Side-chain requirements for a minibinder against Culicoides CSON001848

The target is the CSON001848 protein of Culicoides, and its sequence here may represent a single domain: MENNENTSSPLNTKSAVKEQLKKFYFTEKDRLDSFKHWPFDDKSPCNIAKMAEAGFFWCGNEREIDSAACFLCNKHLDGWEEEDDPWLEHSKHAPQCLFAKTGKPEGELTVEEILNIFETMLKNFVERKFTGEKMLVKKMVEQKRKELTKSMFR

The site is largely helical, with adjoining loops, and combines aromatic and aliphatic side chains with charged lysines and glutamates.

The starting design is a 69-residue minibinder with three helices: NRAERFVKVLIKFLSKRFPGFRASSPHRIDDFPGELEERVERLVAFLSESYDPELVEDFIELLEEEAEE

Backbone model:
Amino acid sequence: MENNENTSSPLNTKSAVKEQLKKFYFTEKDRLDSFKHWPFDDKSPCNIAKMAEAGFFWCGNEREIDSAACFLCNKHLDGWEEEDDPWLEHSKHAPQCLFAKTGKPEGELTVEEILNIFETMLKNFVERKFTGEKMLVKKMVEQKRKELTKSMFR
Amino acid sequence: NRAERFVKVLIKFLSKRFPGFRASSPHRIDDFPGELEERVERLVAFLSESYDPELVEDFIELLEEEAEE
């Protein structure tokens, strides 16, 4: 009797959403804490504090130790060099990013800027979930059409 | 009433997660009541049209839990 209890657990659904919420990296602290490994120390302009300030969280691994992405625009950057300025690199490579356009740390953001950023992040979250579900349905429809076409033309 | 709840939860959440939002105590929510409420109402409408209402409610509840911690 494998069924309703295993597939409909509210706890499992809420746990998945909670995990995604924590991975939004809304705050500098969350982004700073993401840097498990980073090749540049505190003397470099692109140290982890400055990376987090400029909107980056660490998304690297043992093979790509310097991979980072913006919490808002999701622009991925690697190949960082010791003297790189995180704000300059952010605005240069993602000129349309609302956070990069502010050019300032989270403590200096206005209420209006914080609301714009949060609204954008929330819309991105909803669209990402919707797109994932749409792709799954599209694949199921394509599989069904292949089966029908096969039986019609045999 | 759901929009009212969402506004309160959102403000509490942002105040907790963004130091700049907390540090703007002279710029409290009362300084921007109509603008904030209108933006939240548009966001709620967008979520209701674009996503499963059950997941939207779960999202609000999770924000509420984060704000209470």

All structures are predicted, and every statement about binding is computed from their interfaces rather than measured. Each mutant is compared with its parent, the best design so far. The first parent is the starting design, which cannot be placed reliably on the target.

(1) L43V, in binder helix 2, weakens predicted binding. Valine is shorter than leucine and less suited to a helix, but neither design has a dependable pose, so no contact explains the loss.

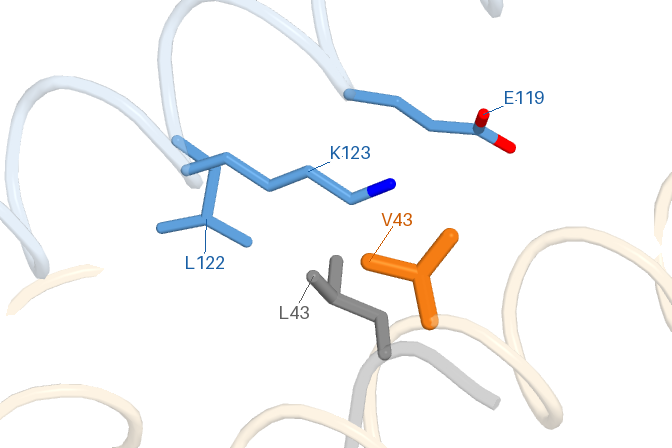
L43V near target Glu119, Leu122 and Lys123, with the old side chain gray, the new one orange and target residues blue. Only one of the repeated predictions is pictured each time, with dashes for its possible hydrogen bonds; some don't hold up in repeat predictions, and the text doesn't count them.

(2) With L47A in helix 2 and Y51R in the following loop, computed binding goes down. The placement remains uncertain. Both mutations remove hydrophobic bulk, a plausible cost that cannot be assigned to either alone.

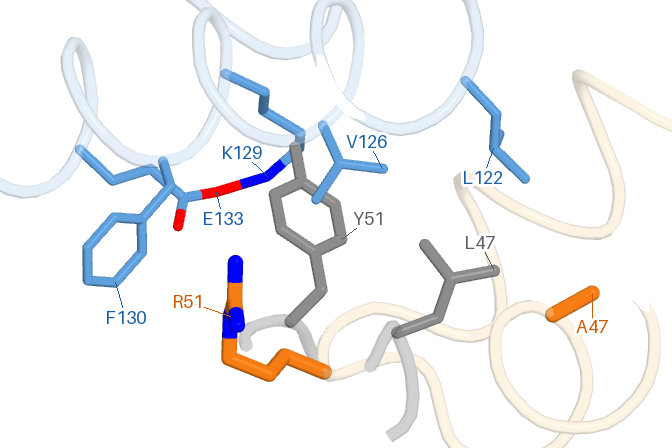
L47A and Y51R with target Leu122, Val126, Lys129 and Phe130.

(3) F13N in helix 1 and F18A in the next loop together have a negative predicted effect. Two aromatic rings give way to small side chains, although without a reliable pose it is unclear whether they serve the interface or the binder's fold.

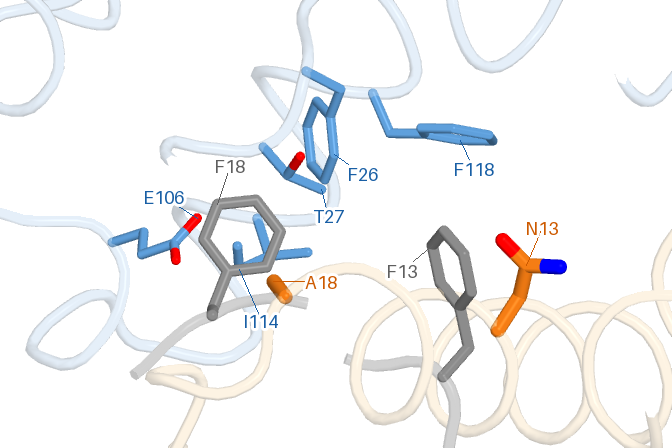
F13N and F18A beside target Phe26, Ile114 and Phe118.

(4) F59L and E65Q, both in helix 3, leave predicted binding about the same. Giving up a ring and a negative charge does not settle the binder on the target, and the starting design remains the parent.

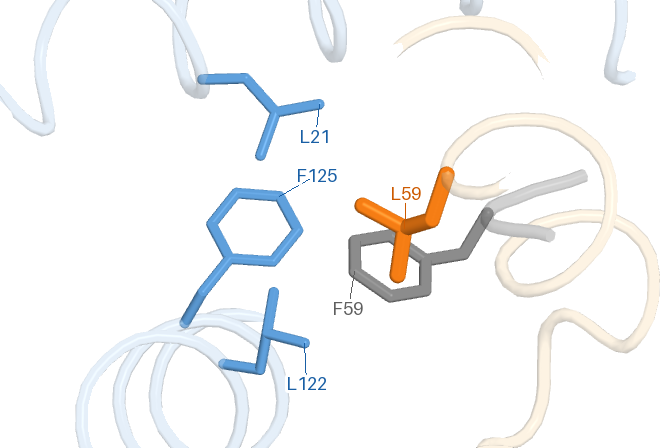
F59L with target Leu21, Leu122 and Phe125.

(5) With G20A, in the loop after helix 1, computed binding goes up. The binder now takes a well-defined position, with its Ala20 against target Thr110 and Val111. The added methyl group offers a small nonpolar contact, and alanine also restricts a backbone that glycine leaves flexible; either effect could contribute. This mutant becomes the parent.

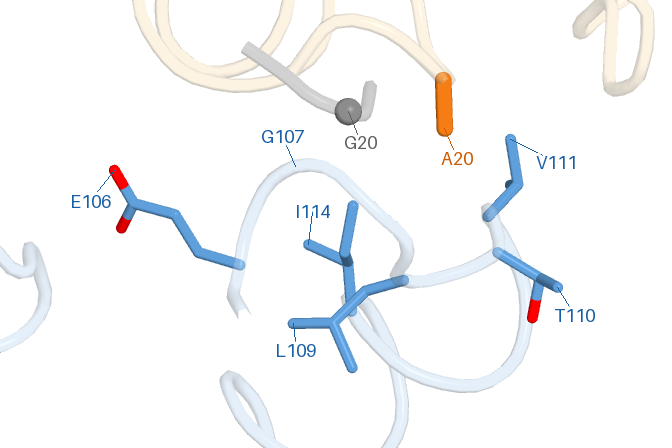
G20A among target Gly107, Thr110, Val111 and Ile114.

(6) S50R in helix 2 and L63M in helix 3 have a neutral predicted effect and are not retained. Binder Arg50 keeps the serine's contact with target Val126 and adds a salt bridge to Glu127, while binder residue 63 shifts from target Leu21 to Phe118. Binder Arg39 also pairs with target Glu112. The added salt bridges may yield little because charged groups must shed water to form them.

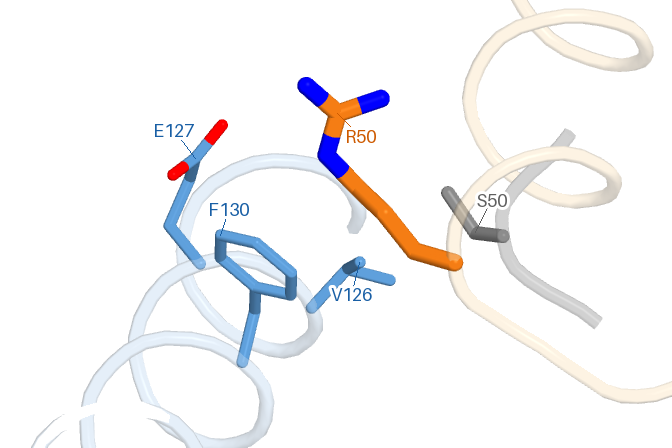
S50R with target Val126, Glu127 and Phe130.

(7) The loop mutations F18V and F21I make predicted binding far weaker. In the parent, Phe18 lies against target Phe26, Glu106 and Ile114, and Phe21 covers target Val111, Ile114 and Leu115. The mutant has no reliable placement. Both replacements are still hydrophobic, which suggests that this patch needs the reach or flat shape of at least one ring.

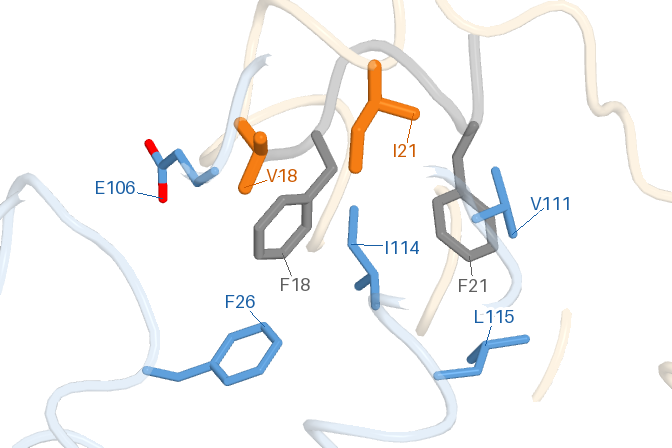
F18V and F21I near target Phe26, Val111, Ile114 and Leu115.

(8) Computed binding goes down when F21P in the same loop accompanies E65L in helix 3. The parent's Phe21 ring on target Val111, Ile114 and Leu115 is removed, as is the charge that pairs binder Glu65 with target Lys14, and the pose becomes uncertain. Either loss could matter, and proline may also distort the loop.

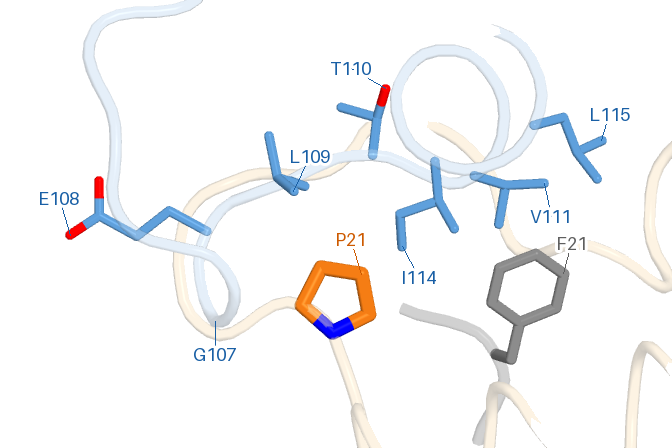
F21P laid onto the parent's pose, with target Val111, Ile114 and Leu115.

(9) L43M and L47F, a turn apart in helix 2, leave computed binding essentially unchanged. Binder Leu47 only grazes target Leu122, whereas Phe47 rests on Leu122, Phe125 and Val126, and binder Leu55 and Phe59 gain contacts too. However, Met43 keeps target Glu119 but loses Leu122, and binder Leu36 and Phe46 leave target Leu115 and Val126, respectively. The gains and losses appear to cancel, and the parent stays.

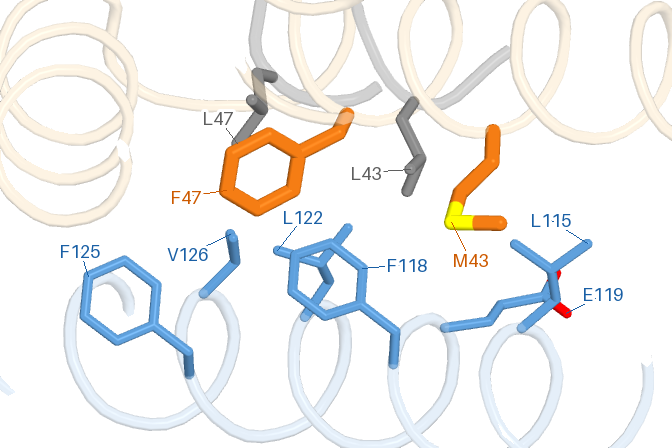
L43M and L47F with target Glu119, Leu122, Phe125 and Val126.

(10) Predicted binding is about level after L36G in helix 2 and L62W in helix 3, and neither is kept. Glycine gives up most of the leucine's contact with target Leu115, while the tryptophan retains target Leu21 but exchanges Val17 and Lys18 for Phe26. Binder Leu14 and Ala20 lose contacts as Phe13, Phe59 and Glu65 gain others, so the interface seems to rearrange without net benefit.

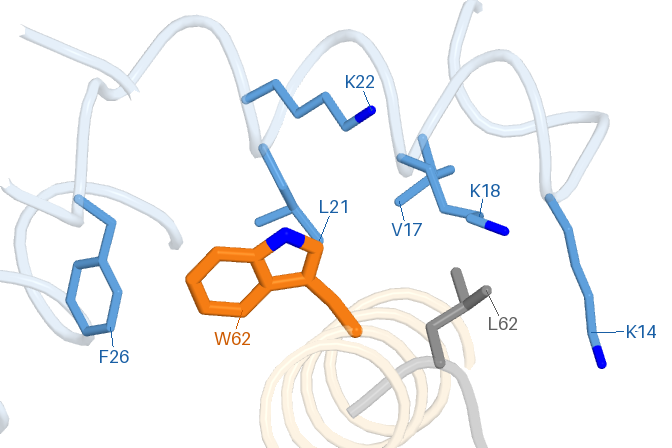
L62W beside target Val17, Lys18, Leu21 and Phe26.

(11) The predicted effect of A20S with S50R is negative. The parent's Ala20 touches target Thr110 and Val111, and its Ser50 touches target Val126, but the mutant cannot be positioned with confidence. Since S50R is tolerated alongside L63M in mutant 6, suspicion falls on the polar hydroxyl at binder position 20, although A20S is not tested alone.

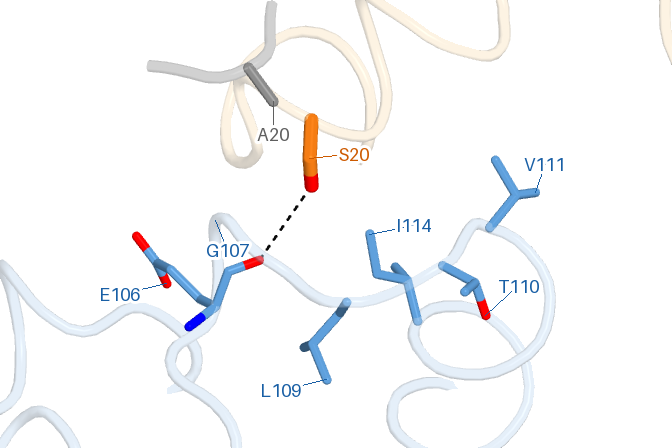
A20S with target Gly107, Thr110, Val111 and Ile114.

(12) L10I in helix 1 and L62V in helix 3 give stronger predicted binding. Binder Ile10 touches target Phe118 more lightly than the leucine does. Binder Val62 keeps target Val17 and Lys18 and trades Leu21 for Lys14, against which binder Glu61 now also rests. Binder Glu35 no longer lies close to the like-charged target Glu112. Better seating of helix 3 or reduced repulsion may explain the gain, and both mutations are carried forward.

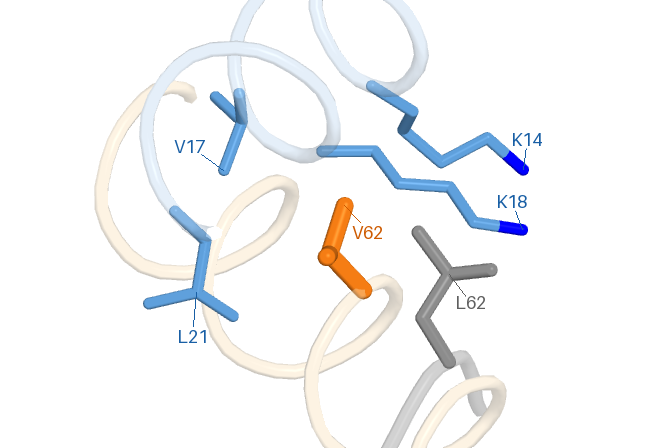
L62V with target Lys14, Val17, Lys18 and Leu21.

(13) With L14I in helix 1 and R39L in helix 2, computed binding goes down sharply. The parent's Arg39 lies along target Leu115, hydrogen-bonds to Asn116 and forms a salt bridge with Glu119. Leucine contacts Leu115 and Glu119 but can make neither polar interaction. Binder residue 14 keeps target Phe118 while moving from Phe26 to Ile114, and binder Glu35 again approaches target Glu112. A new salt bridge from binder Arg42 to target Glu119 evidently cannot compensate, and either mutation may be responsible.

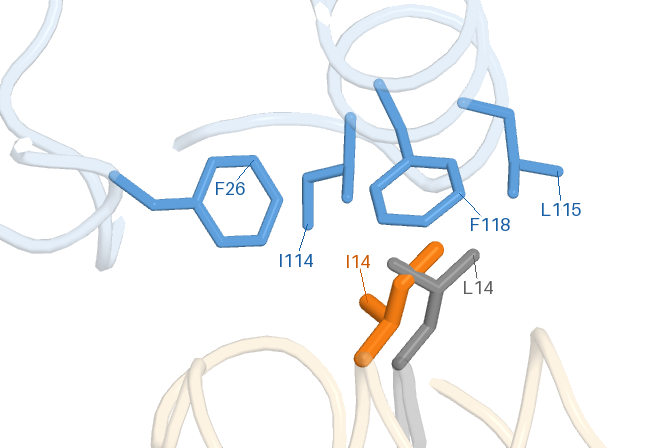
L14I among target Phe26, Ile114, Leu115 and Phe118.

(14) F13I with L43W has a large negative predicted effect. Binder Phe13 meets the rings of target Phe26 and Phe118, whereas isoleucine makes no lasting contact. Binder Trp43 preserves the leucine's contacts with target Phe118, Glu119 and Leu122 and adds a hydrogen bond to Glu119, but binder Glu65 loses its salt bridge to target Lys14. The missing ring is a likely cause, though the tryptophan's bulk may also displace the binder.

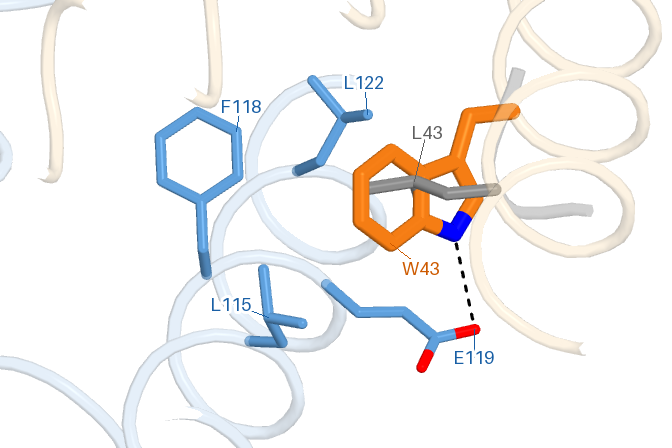
L43W with target Leu115, Phe118, Glu119 and Leu122.

(15) Predicted binding is weaker with F46Y in helix 2. Both rings lie against target Lys123, so the contacts do not account for the difference. Possibly the added hydroxyl is partly shielded from water without finding a partner.

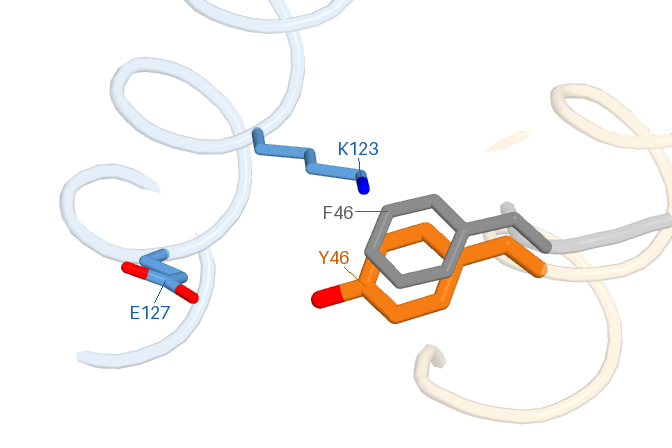
F46Y beside target Lys123 and Glu127.

(16) F59R and E65Q send computed binding down steeply. In the parent, Phe59 contacts target Val17 and Leu122, and Glu65 pairs with target Lys14; the mutant loses its defined pose. A charged arginine probably suits those nonpolar residues poorly, and the lost salt bridge may add to the cost. Mutant 4 does not clear E65Q, because its parent has no reliable pose to lose.

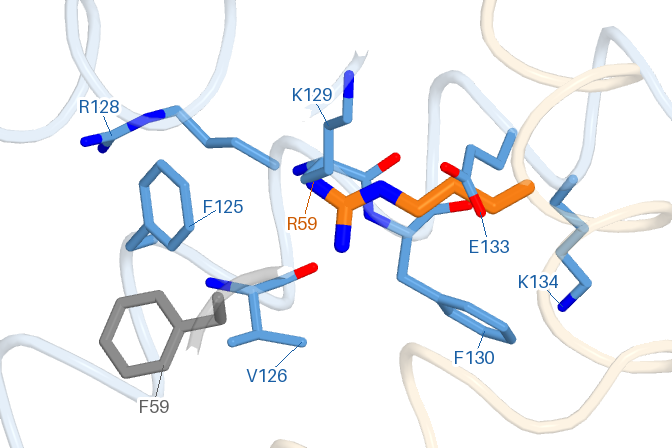
F59R laid onto the parent's pose, with target Phe125, Val126, Arg128 and Lys129.

(17) Y51L, in the loop after helix 2, and E61D, in helix 3, make predicted binding far stronger. Binder Tyr51 reaches only target Val126, whereas leucine engages Phe125 as well. The shorter Asp61 gives up the glutamate's salt bridge with target Lys14 and scarcely meets that residue, and binder Phe21 leaves target Leu115. A better hydrophobic fit at position 51 is the readiest explanation, but the mutations are not separated, and both are kept.

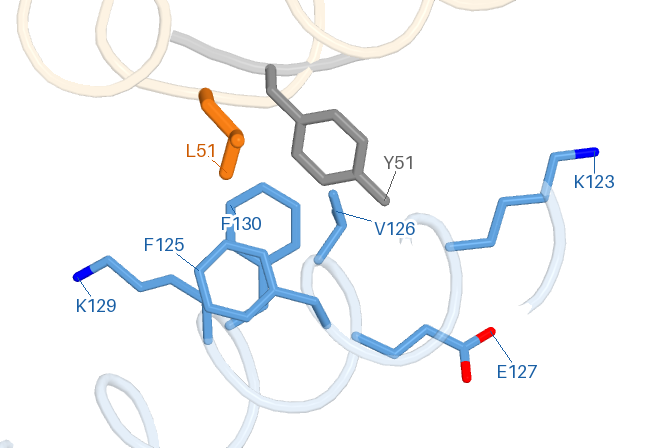
Y51L with target Phe125, Val126, Lys129 and Phe130.

The best design is mutant 17, which carries L10I, G20A, Y51L, E61D and L62V and has a confidently modelled interface and far stronger predicted binding than the start: NRAERFVKVIIKFLSKRFPAFRASSPHRIDDFPGELEERVERLVAFLSESLDPELVEDFIDVLEEEAEE

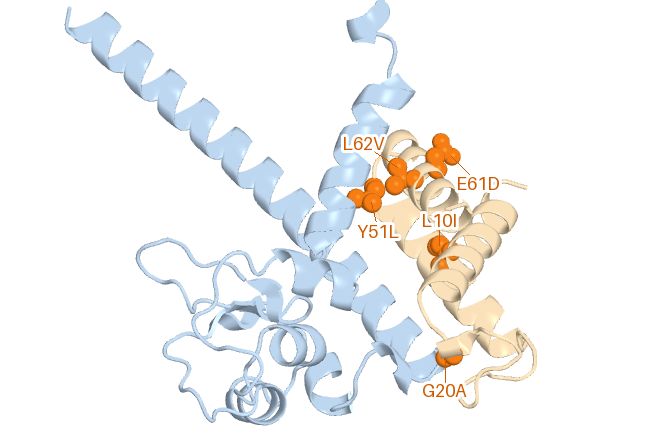
The final complex, with the target pale blue, the binder pale orange and side chains that differ from the start as orange spheres.

The predictions favor a binder that covers this target's hydrophobic surface with closely fitting side chains. Phenylalanines at binder positions 13, 18 and 21, with Leu14, occupy the patch formed by target Phe26, Val111, Ile114 and Phe118, and alanine is preferred to glycine at binder position 20. Further along, binder Leu43, Phe46 and Leu51 follow the target helix from Phe118 to Val126, while binder Phe59 and the compact Val62 meet target Val17. The favored polar contacts join binder Arg39 to target Asn116 and Glu119, and binder Glu65 to target Lys14 and Lys18.

The predictions disfavor shrinking the aromatic cluster, shortening binder Leu43 to valine, adding a hydroxyl at position 46 or probably 20, placing a charge at 59, and removing the charge at 39. Many of these preferences rest on paired mutations and so remain inferences. Extra bulk or additional salt bridges do not reliably raise computed binding.